Client: The target is the flagellar FliJ protein from Betaproteobacteria, possibly one domain of it: MPRPFPLQTLLDLARTGSDAAAMQLGVVNGHDRDMQQRLQLLLEYRGEYTARLARVAQAGMHSVGWRNFREFIDNIDAAIEQQRELVAAARHQVETGQRHWHTQQRRLKSFDTLSQRHRSAERTSEARQEQKEQDDFALKGFLSQRMATG
The binder is a nanobody, numbered sequentially along the chain shown: EVQLLESGGGLVQAGDSLRLSCAASGRLSRRYAMGWFRQAPGKEREFVAAILPYVDIPYYADSVKGRFTISRDNAKNTVYLQMNSLKPEDTAIYYCAAMHPLNVPFGPRPEDVDYWGQGTQVTVSS

Computed backbone of the complex, before any changes:
Amino acid sequence: MPRPFPLQTLLDLARTGSDAAAMQLGVVNGHDRDMQQRLQLLLEYRGEYTARLARVAQAGMHSVGWRNFREFIDNIDAAIEQQRELVAAARHQVETGQRHWHTQQRRLKSFDTLSQRHRSAERTSEARQEQKEQDDFALKGFLSQRMATG
Amino acid sequence: EVQLLESGGGLVQAGDSLRLSCAASGRLSRRYAMGWFRQAPGKEREFVAAILPYVDIPYYADSVKGRFTISRDNAKNTVYLQMNSLKPEDTAIYYCAAMHPLNVPFGPRPEDVDYWGQGTQVTVSS
Repeated sequence: MPRPFPLQTLLDLARTGSDAAAMQLGVVNGHDRDMQQRLQLLLEYRGEYTARLARVAQAGMHSVGWRNFREFIDNIDAAIEQQRELVAAARHQVETGQRHWHTQQRRLKSFDTLSQRHRSAERTSEARQEQKEQDDFALKGFLSQRMATG
Repeated sequence: EVQLLESGGGLVQAGDSLRLSCAASGRLSRRYAMGWFRQAPGKEREFVAAILPYVDIPYYADSVKGRFTISRDNAKNTVYLQMNSLKPEDTAIYYCAAMHPLNVPFGPRPEDVDYWGQGTQVTVSS
């Protein structure tokens, strides 16, 4: 009967930690993509609205229209600046999650390698013991036959 | 089929507040801007407020700035209009509207609206 791997609990914990890090990395990657998409949409709106303003201005625009549009663009510009900060924070979270995941992967691989070495050593030890027991049984049978003929 | 379902209308006194809700059902694209128009007796529908999709940037008609606030619950695809400091001039049928976001600035017109609600009456007495 092979002995259990002495570090099995640590291997199990490393596997659980690696799985959790992978799940969290997936979450922060999704958040990063969403933050980037929101920034792109804001930039697209600003560009499209600014181009449309140029055409309306050539046709004439009331002073109330200019004030309302300026206020609207100011709100978009403020949202862009805030969104840039959210993108930077999301990118930082991805970088942190990637480093954590790599650390967990290294730990898991180390314990997995030790586990495989342990199993290989136990199989070799079992094979040697089984061969020795077979040799002993054959010897006892040979000696018993010699006494009966004798 | 797309439906816009308004609620929250009623009779109030001048100075009171009222909150309108508009829930979108069916297959309304989440890329639509949503907002509100109103129609007073004997007048044409006029723009009140709209909110851009995803980024929730509001745009208000000059007559309601500072008194009305538009907001959106993206999870429920529902738009709210909080109306404070109501005046008798705000008396109208209020219509929920869905329109292309590029039509929002410069005072969107009724022909820019792709989907209308049924309307809810708001009456403000002196």
Where does it sit?

Consultant: On a mostly helical face of the target that mixes greasy, aromatic and charged residues. The binder's CDR2 runs along target Arg38, Leu41, Leu42, Tyr45, Phe72 and Ile76, while CDR3 covers Tyr45, Glu48, Tyr49, Arg52, Leu53, Met61 and Phe69. Framework Lys65 pairs with Glu71.

Client: How are candidates judged?

Consultant: Every effect described here rests on how a structure prediction model scores the interface, not on measurement. Each candidate is compared with the baseline, the best design so far. One that comes out ahead replaces it; otherwise none of its substitutions is kept.

Client: Start with Val55Phe/His100Phe/Pro101His, in CDR2 and CDR3.

Consultant: It comes out behind in the prediction. In the baseline, Val55 packs against target Leu42 and Tyr45, and Pro101 touches Tyr45 while its backbone hydrogen-bonds to Tyr49. His100 has no steady contact. The candidate's placement is too uncertain to read new contacts, so the cause stays open.

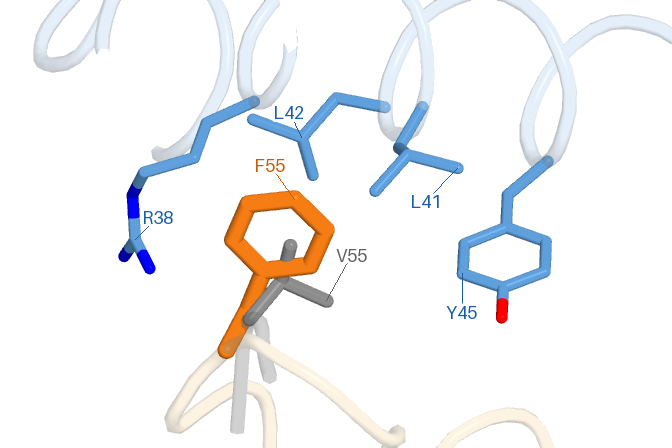
Close-up of Val55Phe, with the old side chain gray, the new one orange and target residues Arg38, Leu41, Leu42 and Tyr45 blue. Dashes in these pictures mark polar contacts in a single prediction; a bond that most other predictions lack is treated as absent in the text.

Client: And Ala33Ser/Pro101Gln/Pro105Lys?

Consultant: Far behind in the prediction. Ala33, in CDR1, makes no steady contact, but Pro105 in CDR3 nestles among target Tyr49, Phe69 and Phe72. A charged lysine probably suits that aromatic patch poorly, though the model doesn't place this candidate reliably and Pro101 changes too.

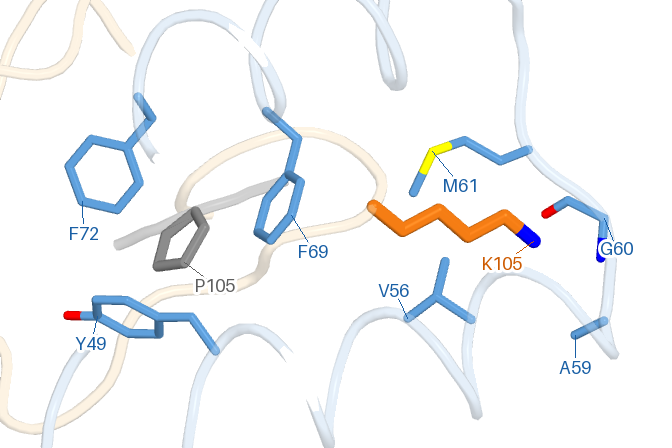
Close-up of Pro105Lys, laid onto the earlier design's pose, near target Tyr49, Phe69 and Phe72.

Client: What about Pro53Ala/Leu102Ile/Phe106Arg?

Consultant: This one also lands far behind the baseline. Phe106 in CDR3 packs against target Arg52, Leu53, Met61 and Phe69; arginine there likely brings unwelcome positive charge near Arg52. Leu102 touches Glu48 and Tyr49, with a backbone hydrogen bond to Arg52, and Pro53 makes only slight contact. No trustworthy new contacts emerge.

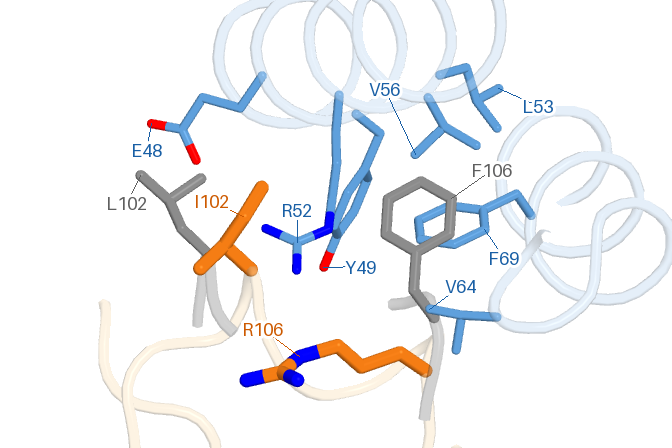
Close-up of Phe106Arg and Leu102Ile, with target Glu48, Tyr49, Arg52, Leu53 and Phe69 among the residues drawn.

Client: Val55Gln/Ile57Ser/Phe106Leu?

Consultant: The prediction puts it far behind. Ile57, in CDR2, covers target Phe72, Asn75 and Ile76, so all three positions are greasy contacts in the baseline. Two become polar and one loses its aromatic ring, which plausibly weakens the modelled packing. The new pose is too unsure to show which matters most.

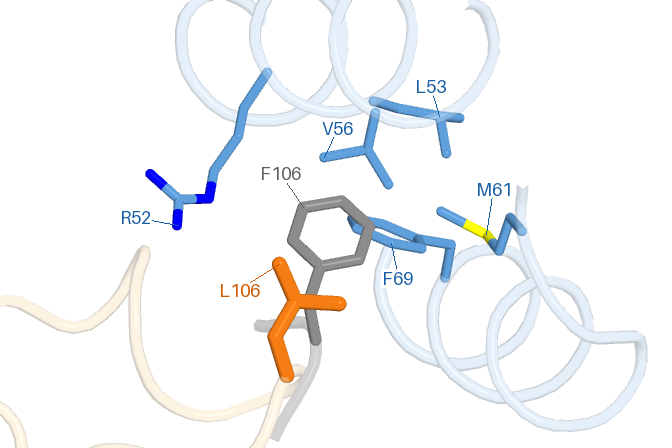
Close-up of Phe106Leu, with target Arg52, Leu53, Val56, Met61 and Phe69.

Client: Now Val55Phe/Pro101His/Leu102Thr.

Consultant: It comes out ahead and becomes the baseline, carrying all three substitutions forward. Phe55 now packs on target Arg38 and Leu41 as well as Leu42 and Tyr45. His101 packs on Tyr45 and Tyr49 and hydrogen-bonds to Glu48 and Tyr49. Thr102 keeps its contact with Glu48 and the backbone bond to Arg52, but gives up Tyr49. Elsewhere, binder Arg31 gains a salt bridge with Glu48. The larger phenyl ring probably helps by covering more surface, but the gain belongs to the trio: Phe55 and His101 also appear in the first candidate, which falls behind.

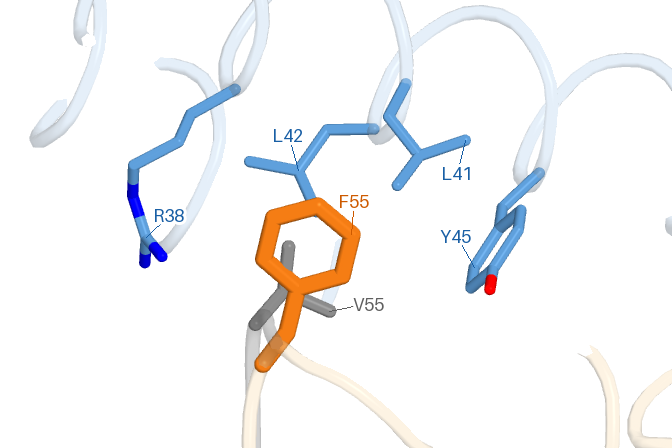
Close-up of Val55Phe, with target Arg38, Leu41, Leu42 and Tyr45.

Client: Tyr54Phe/Ile57Pro/Tyr59Arg, all in CDR2?

Consultant: Far behind. Phe54 shifts from target Arg38 and Leu41 to Leu41, Leu42 and Tyr45. Pro57 keeps only Asn75, and Arg59 loses Phe72 and nearly all of Asn68. Phe55 swings away from Arg38 toward Phe72, Asn75 and Ile76. Replacing aromatic Tyr59 with a charged chain likely costs packing, but the whole loop is disturbed.

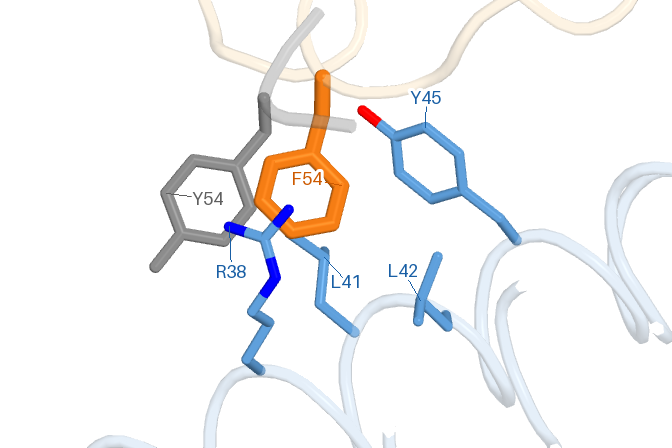
Close-up of Tyr54Phe, with target Arg38, Leu41, Leu42 and Tyr45.

Client: Tyr54Ala/Phe55Ser/Pro105Leu?

Consultant: Again far behind in the prediction. The baseline's Tyr54 and Phe55 together cover target Arg38, Leu41, Leu42 and Tyr45. Alanine and serine are much smaller, so that cover probably shrinks. The model is too unsure of the pose to say what Leu105 does.

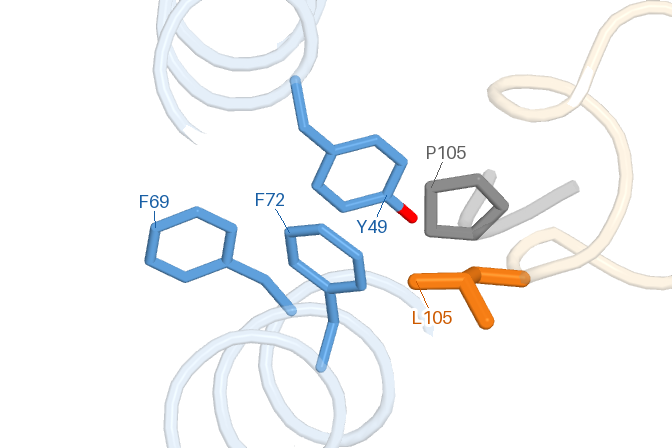
Close-up of Pro105Leu, with target Tyr49, Phe69 and Phe72.

Client: Phe55Tyr/Tyr59Leu/Asn103Thr?

Consultant: Behind, though not by the widest margin. Tyr55 still packs on target Leu41, Leu42 and Tyr45, and its side chain hydrogen-bonds to the backbone of Arg38 and Leu42. Leu59, however, has no steady contact where Tyr59 touches Asn68 and Phe72, and Thr103 loses Asn103's hydrogen bond to Arg52. The missing aromatic ring at 59 may outweigh the new bonds.

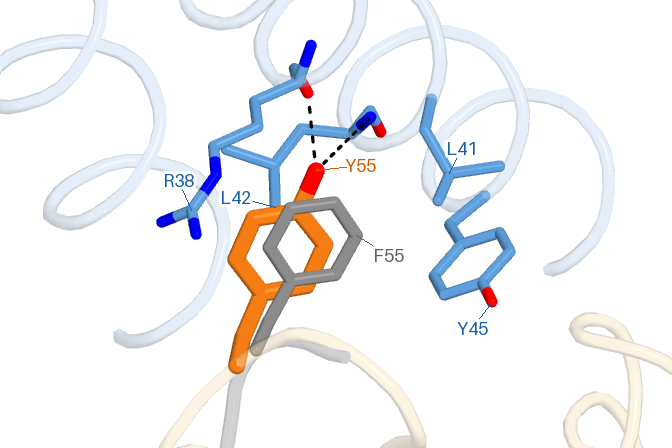
Close-up of Phe55Tyr, with target Arg38, Leu41, Leu42 and Tyr45.

Client: Ile57Ser/Tyr59His/Pro105Trp?

Consultant: It falls far behind. All three baseline residues touch target Phe72, with Tyr59 also on Asn68 and Pro105 on Tyr49 and Phe69. Serine is small and polar, a likely poor match for Phe72. With no dependable pose, the bulk of Trp105 can't be judged separately.

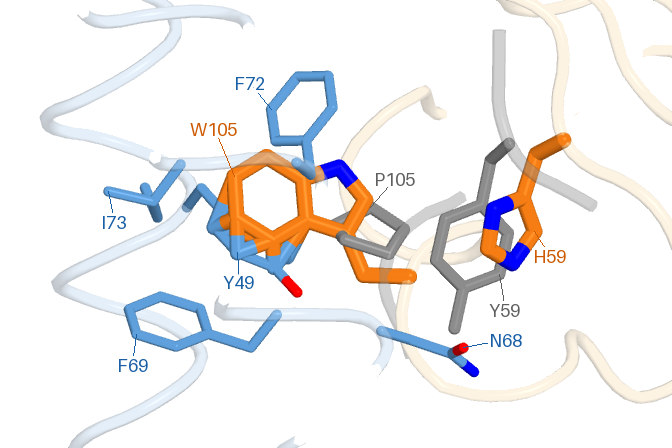
Close-up of Pro105Trp and Tyr59His, with target Tyr49, Asn68, Phe69 and Phe72 among the residues drawn.

Client: Met34Ile/Thr102Leu/Pro105Leu?

Consultant: Far behind, by the model's reckoning. Met34 in CDR1 has no steady contact. Thr102 sits against target Glu48, where leucine offers no polar group, a possible drawback. The new arrangement is unresolved, so the three effects can't be separated.

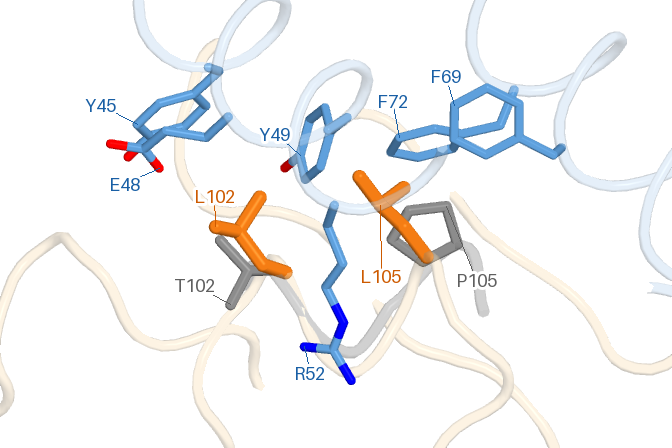
Close-up of Thr102Leu and Pro105Leu, laid onto the earlier design's pose, with target Glu48, Tyr49, Arg52, Phe69 and Phe72 among the residues drawn.

Client: Leu52Ala/Ile57Met/Phe106Ile?

Consultant: The baseline stays well in front. Ala52 only grazes target Tyr49 and Phe72, which Leu52 packs against. Ile106 keeps Arg52 and Phe69 but loses Leu53 and Val56, while Met57 trades Ile76 for Asn75. Phe55 also lets go of Arg38 and Leu41. Smaller side chains at 52 and 106 probably leave less buried contact.

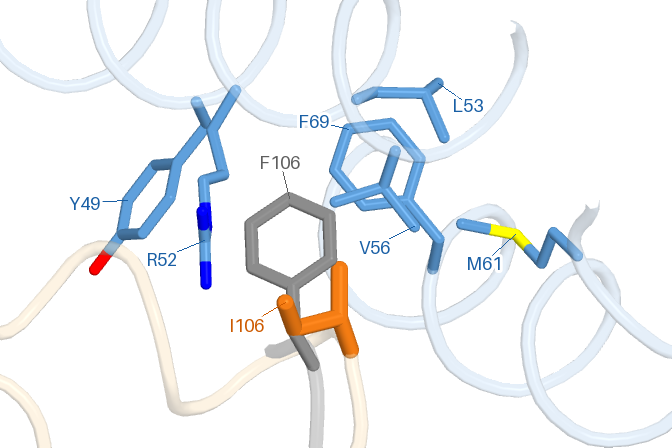
Close-up of Phe106Ile, with target Arg52, Leu53, Val56 and Phe69 among the residues drawn.

Client: Ile57Leu/Tyr59Leu/His101Met?

Consultant: That comes out behind. Met101 packs on target Tyr45, Glu48 and Tyr49, but the hydrogen bond to Glu48 is gone. Leu57 swaps Phe72 for Asn75, and Leu59 again finds no steady partner. Losing polar and aromatic groups is a plausible cost, shared among the substitutions.

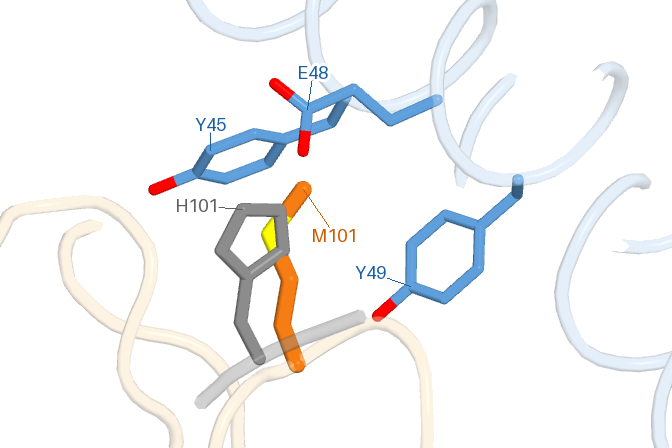
Close-up of His101Met, with target Tyr45, Glu48 and Tyr49.

Client: Arg31Glu/Pro58Thr/Asn103Ser?

Consultant: Ahead in the prediction, so all three join the baseline. The contacts don't explain it. Glu31, in CDR1, gives up Arg31's salt bridge with target Glu48; Ser103 barely reaches Arg52, losing a hydrogen bond; Thr58 grazes Phe72 just as Pro58 does. Binder Lys65 even sits near like-charged Arg67. No single substitution can take the credit.

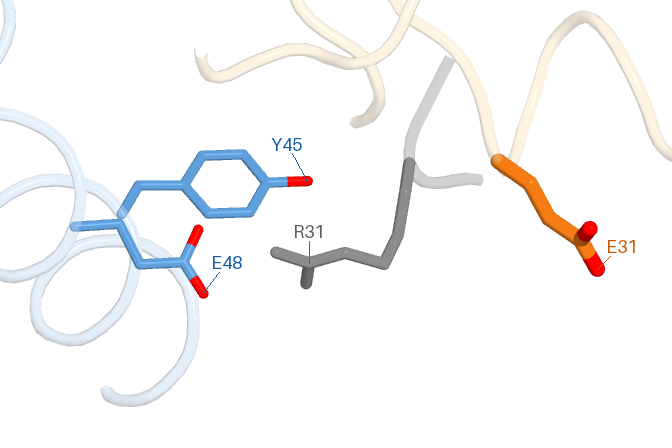
Close-up of Arg31Glu, with target Tyr45 and Glu48.

Client: Tyr59Phe/Thr102Asp/Pro105Leu?

Consultant: Far behind. Phe59 holds target Phe72 but loses Asn68. Asp102 forms a salt bridge with Arg52 yet sits close to Glu48, where two negative charges probably repel. Leu105 keeps Phe69 and Phe72 but leaves Tyr49. Leu52 and Val104 lose contacts too.

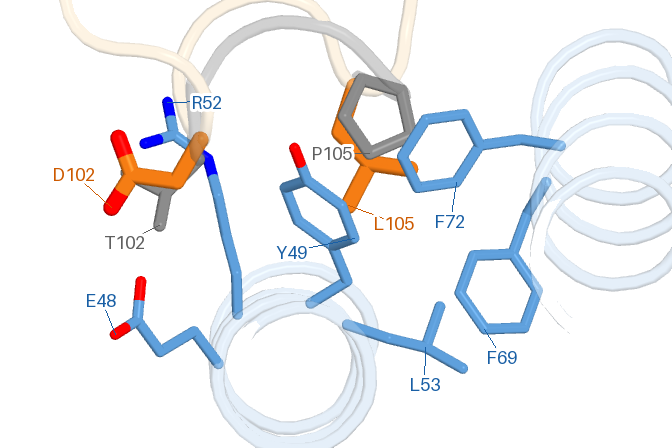
Close-up of Pro105Leu and Thr102Asp, with target Glu48, Tyr49, Arg52, Phe69 and Phe72 among the residues drawn.

Client: Tyr59Trp/Pro105Tyr/Phe106Leu?

Consultant: It trails far behind the baseline. Trp59 keeps target Asn68 and Phe72 and adds Glu71, and Tyr105 holds all of Pro105's partners. Leu106, by contrast, barely meets Arg52 and loses Leu53, Val56, Met61 and Phe69. Losing the ring at 106 is the likeliest cause, though not an isolated one.

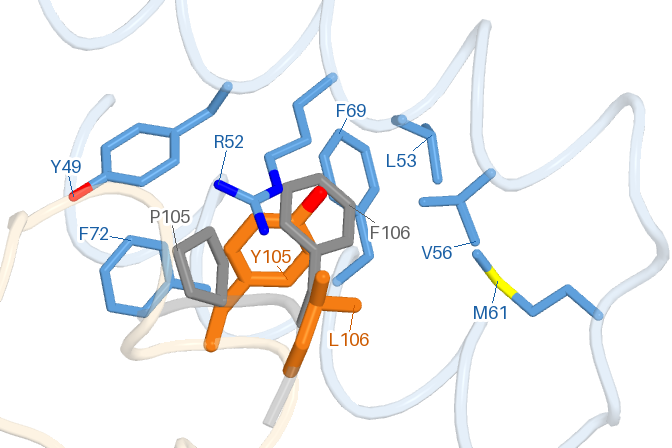
Close-up of Pro105Tyr and Phe106Leu, with target Tyr49, Arg52, Leu53, Met61, Phe69 and Phe72 among the residues drawn.

Client: Tyr54Val/Val104Gly/Pro105Ser?

Consultant: Far behind once more. Val54 still packs on target Leu41 but loses the backbone hydrogen bond to Arg38. Gly104 has no side chain to cover Phe72, and Ser105 drops Phe69. Ile57 loses Phe72 as well. Less greasy surface around the target's aromatics is a reasonable explanation.

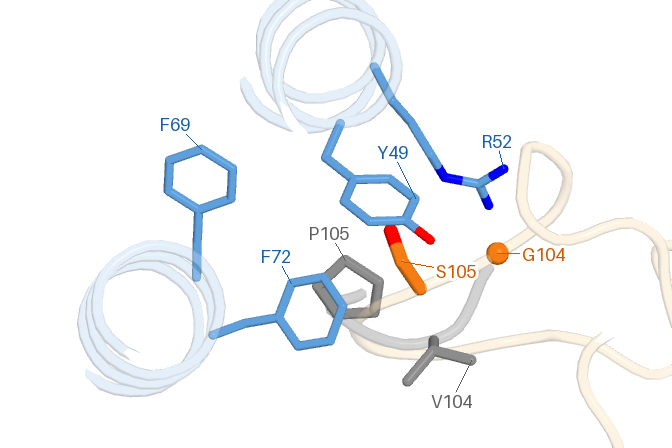
Close-up of Pro105Ser and Val104Gly, with target Tyr49, Arg52, Phe69 and Phe72.

Client: Pro53Leu/Phe55Ser/Thr102Ala?

Consultant: Far behind as well. Ser55 barely touches target Leu42, whereas Phe55 packs on Arg38, Leu41, Leu42 and Tyr45. Leu53 loses Tyr45, and Ala102 loses Glu48 while gaining a backbone bond to Arg52. The small, polar serine probably gives up the most packing.

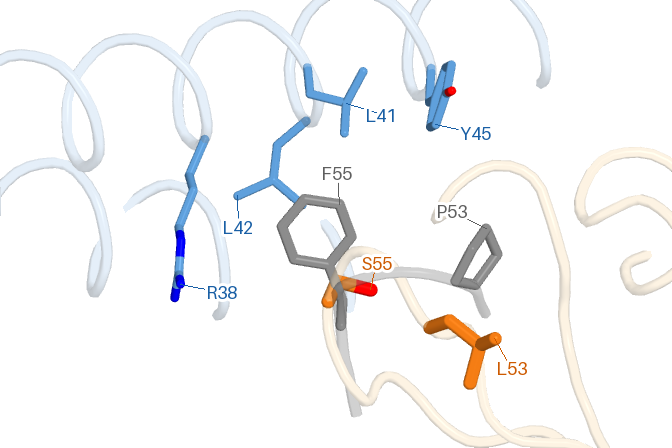
Close-up of Phe55Ser and Pro53Leu, with target Arg38, Leu41, Leu42 and Tyr45.

Client: So which design is best overall?

Consultant: The baseline set by Arg31Glu/Pro58Thr/Asn103Ser, which also carries Val55Phe/Pro101His/Leu102Thr. It comes out far ahead of the starting design, with moderate confidence in its modelled interface. Its sequence is: EVQLLESGGGLVQAGDSLRLSCAASGRLSREYAMGWFRQAPGKEREFVAAILPYFDITYYADSVKGRFTISRDNAKNTVYLQMNSLKPEDTAIYYCAAMHHTSVPFGPRPEDVDYWGQGTQVTVSS

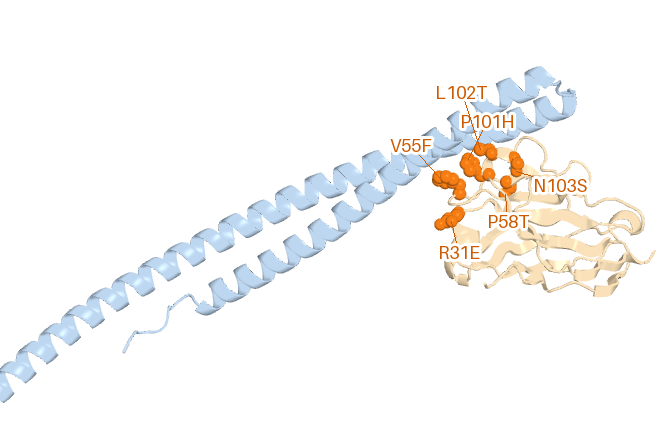
The whole final complex, with the target pale blue, the binder pale orange and the side chains that differ from the start shown as orange spheres.

Client: What does this target want from a binder?

Consultant: The predictions favor broad greasy and aromatic cover, with polar groups where the target offers partners. In CDR2, Phe55 suits Arg38, Leu41, Leu42 and Tyr45; glutamine and serine there appear only in candidates that fall far behind. Leu52, Tyr54, Ile57 and Tyr59 are best left alone, since every replacement tried comes out behind, always in company.

In CDR3, keep Phe106 for Arg52, Leu53, Val56, Met61 and Phe69: arginine, leucine and isoleucine all accompany large losses. Keep Pro105 against Tyr49, Phe69 and Phe72. Even tyrosine, which holds those contacts, sits in a losing candidate, so contacts alone don't settle that position. His101 and Thr102 suit the polar edge near Glu48, where a negative charge looks unwise.

Glu31, Thr58 and Ser103 are favored only as a set, for reasons the contacts don't reveal. Above all, avoid small or charged side chains where the binder covers the target's aromatics. Whether any of these designs really binds remains unknown.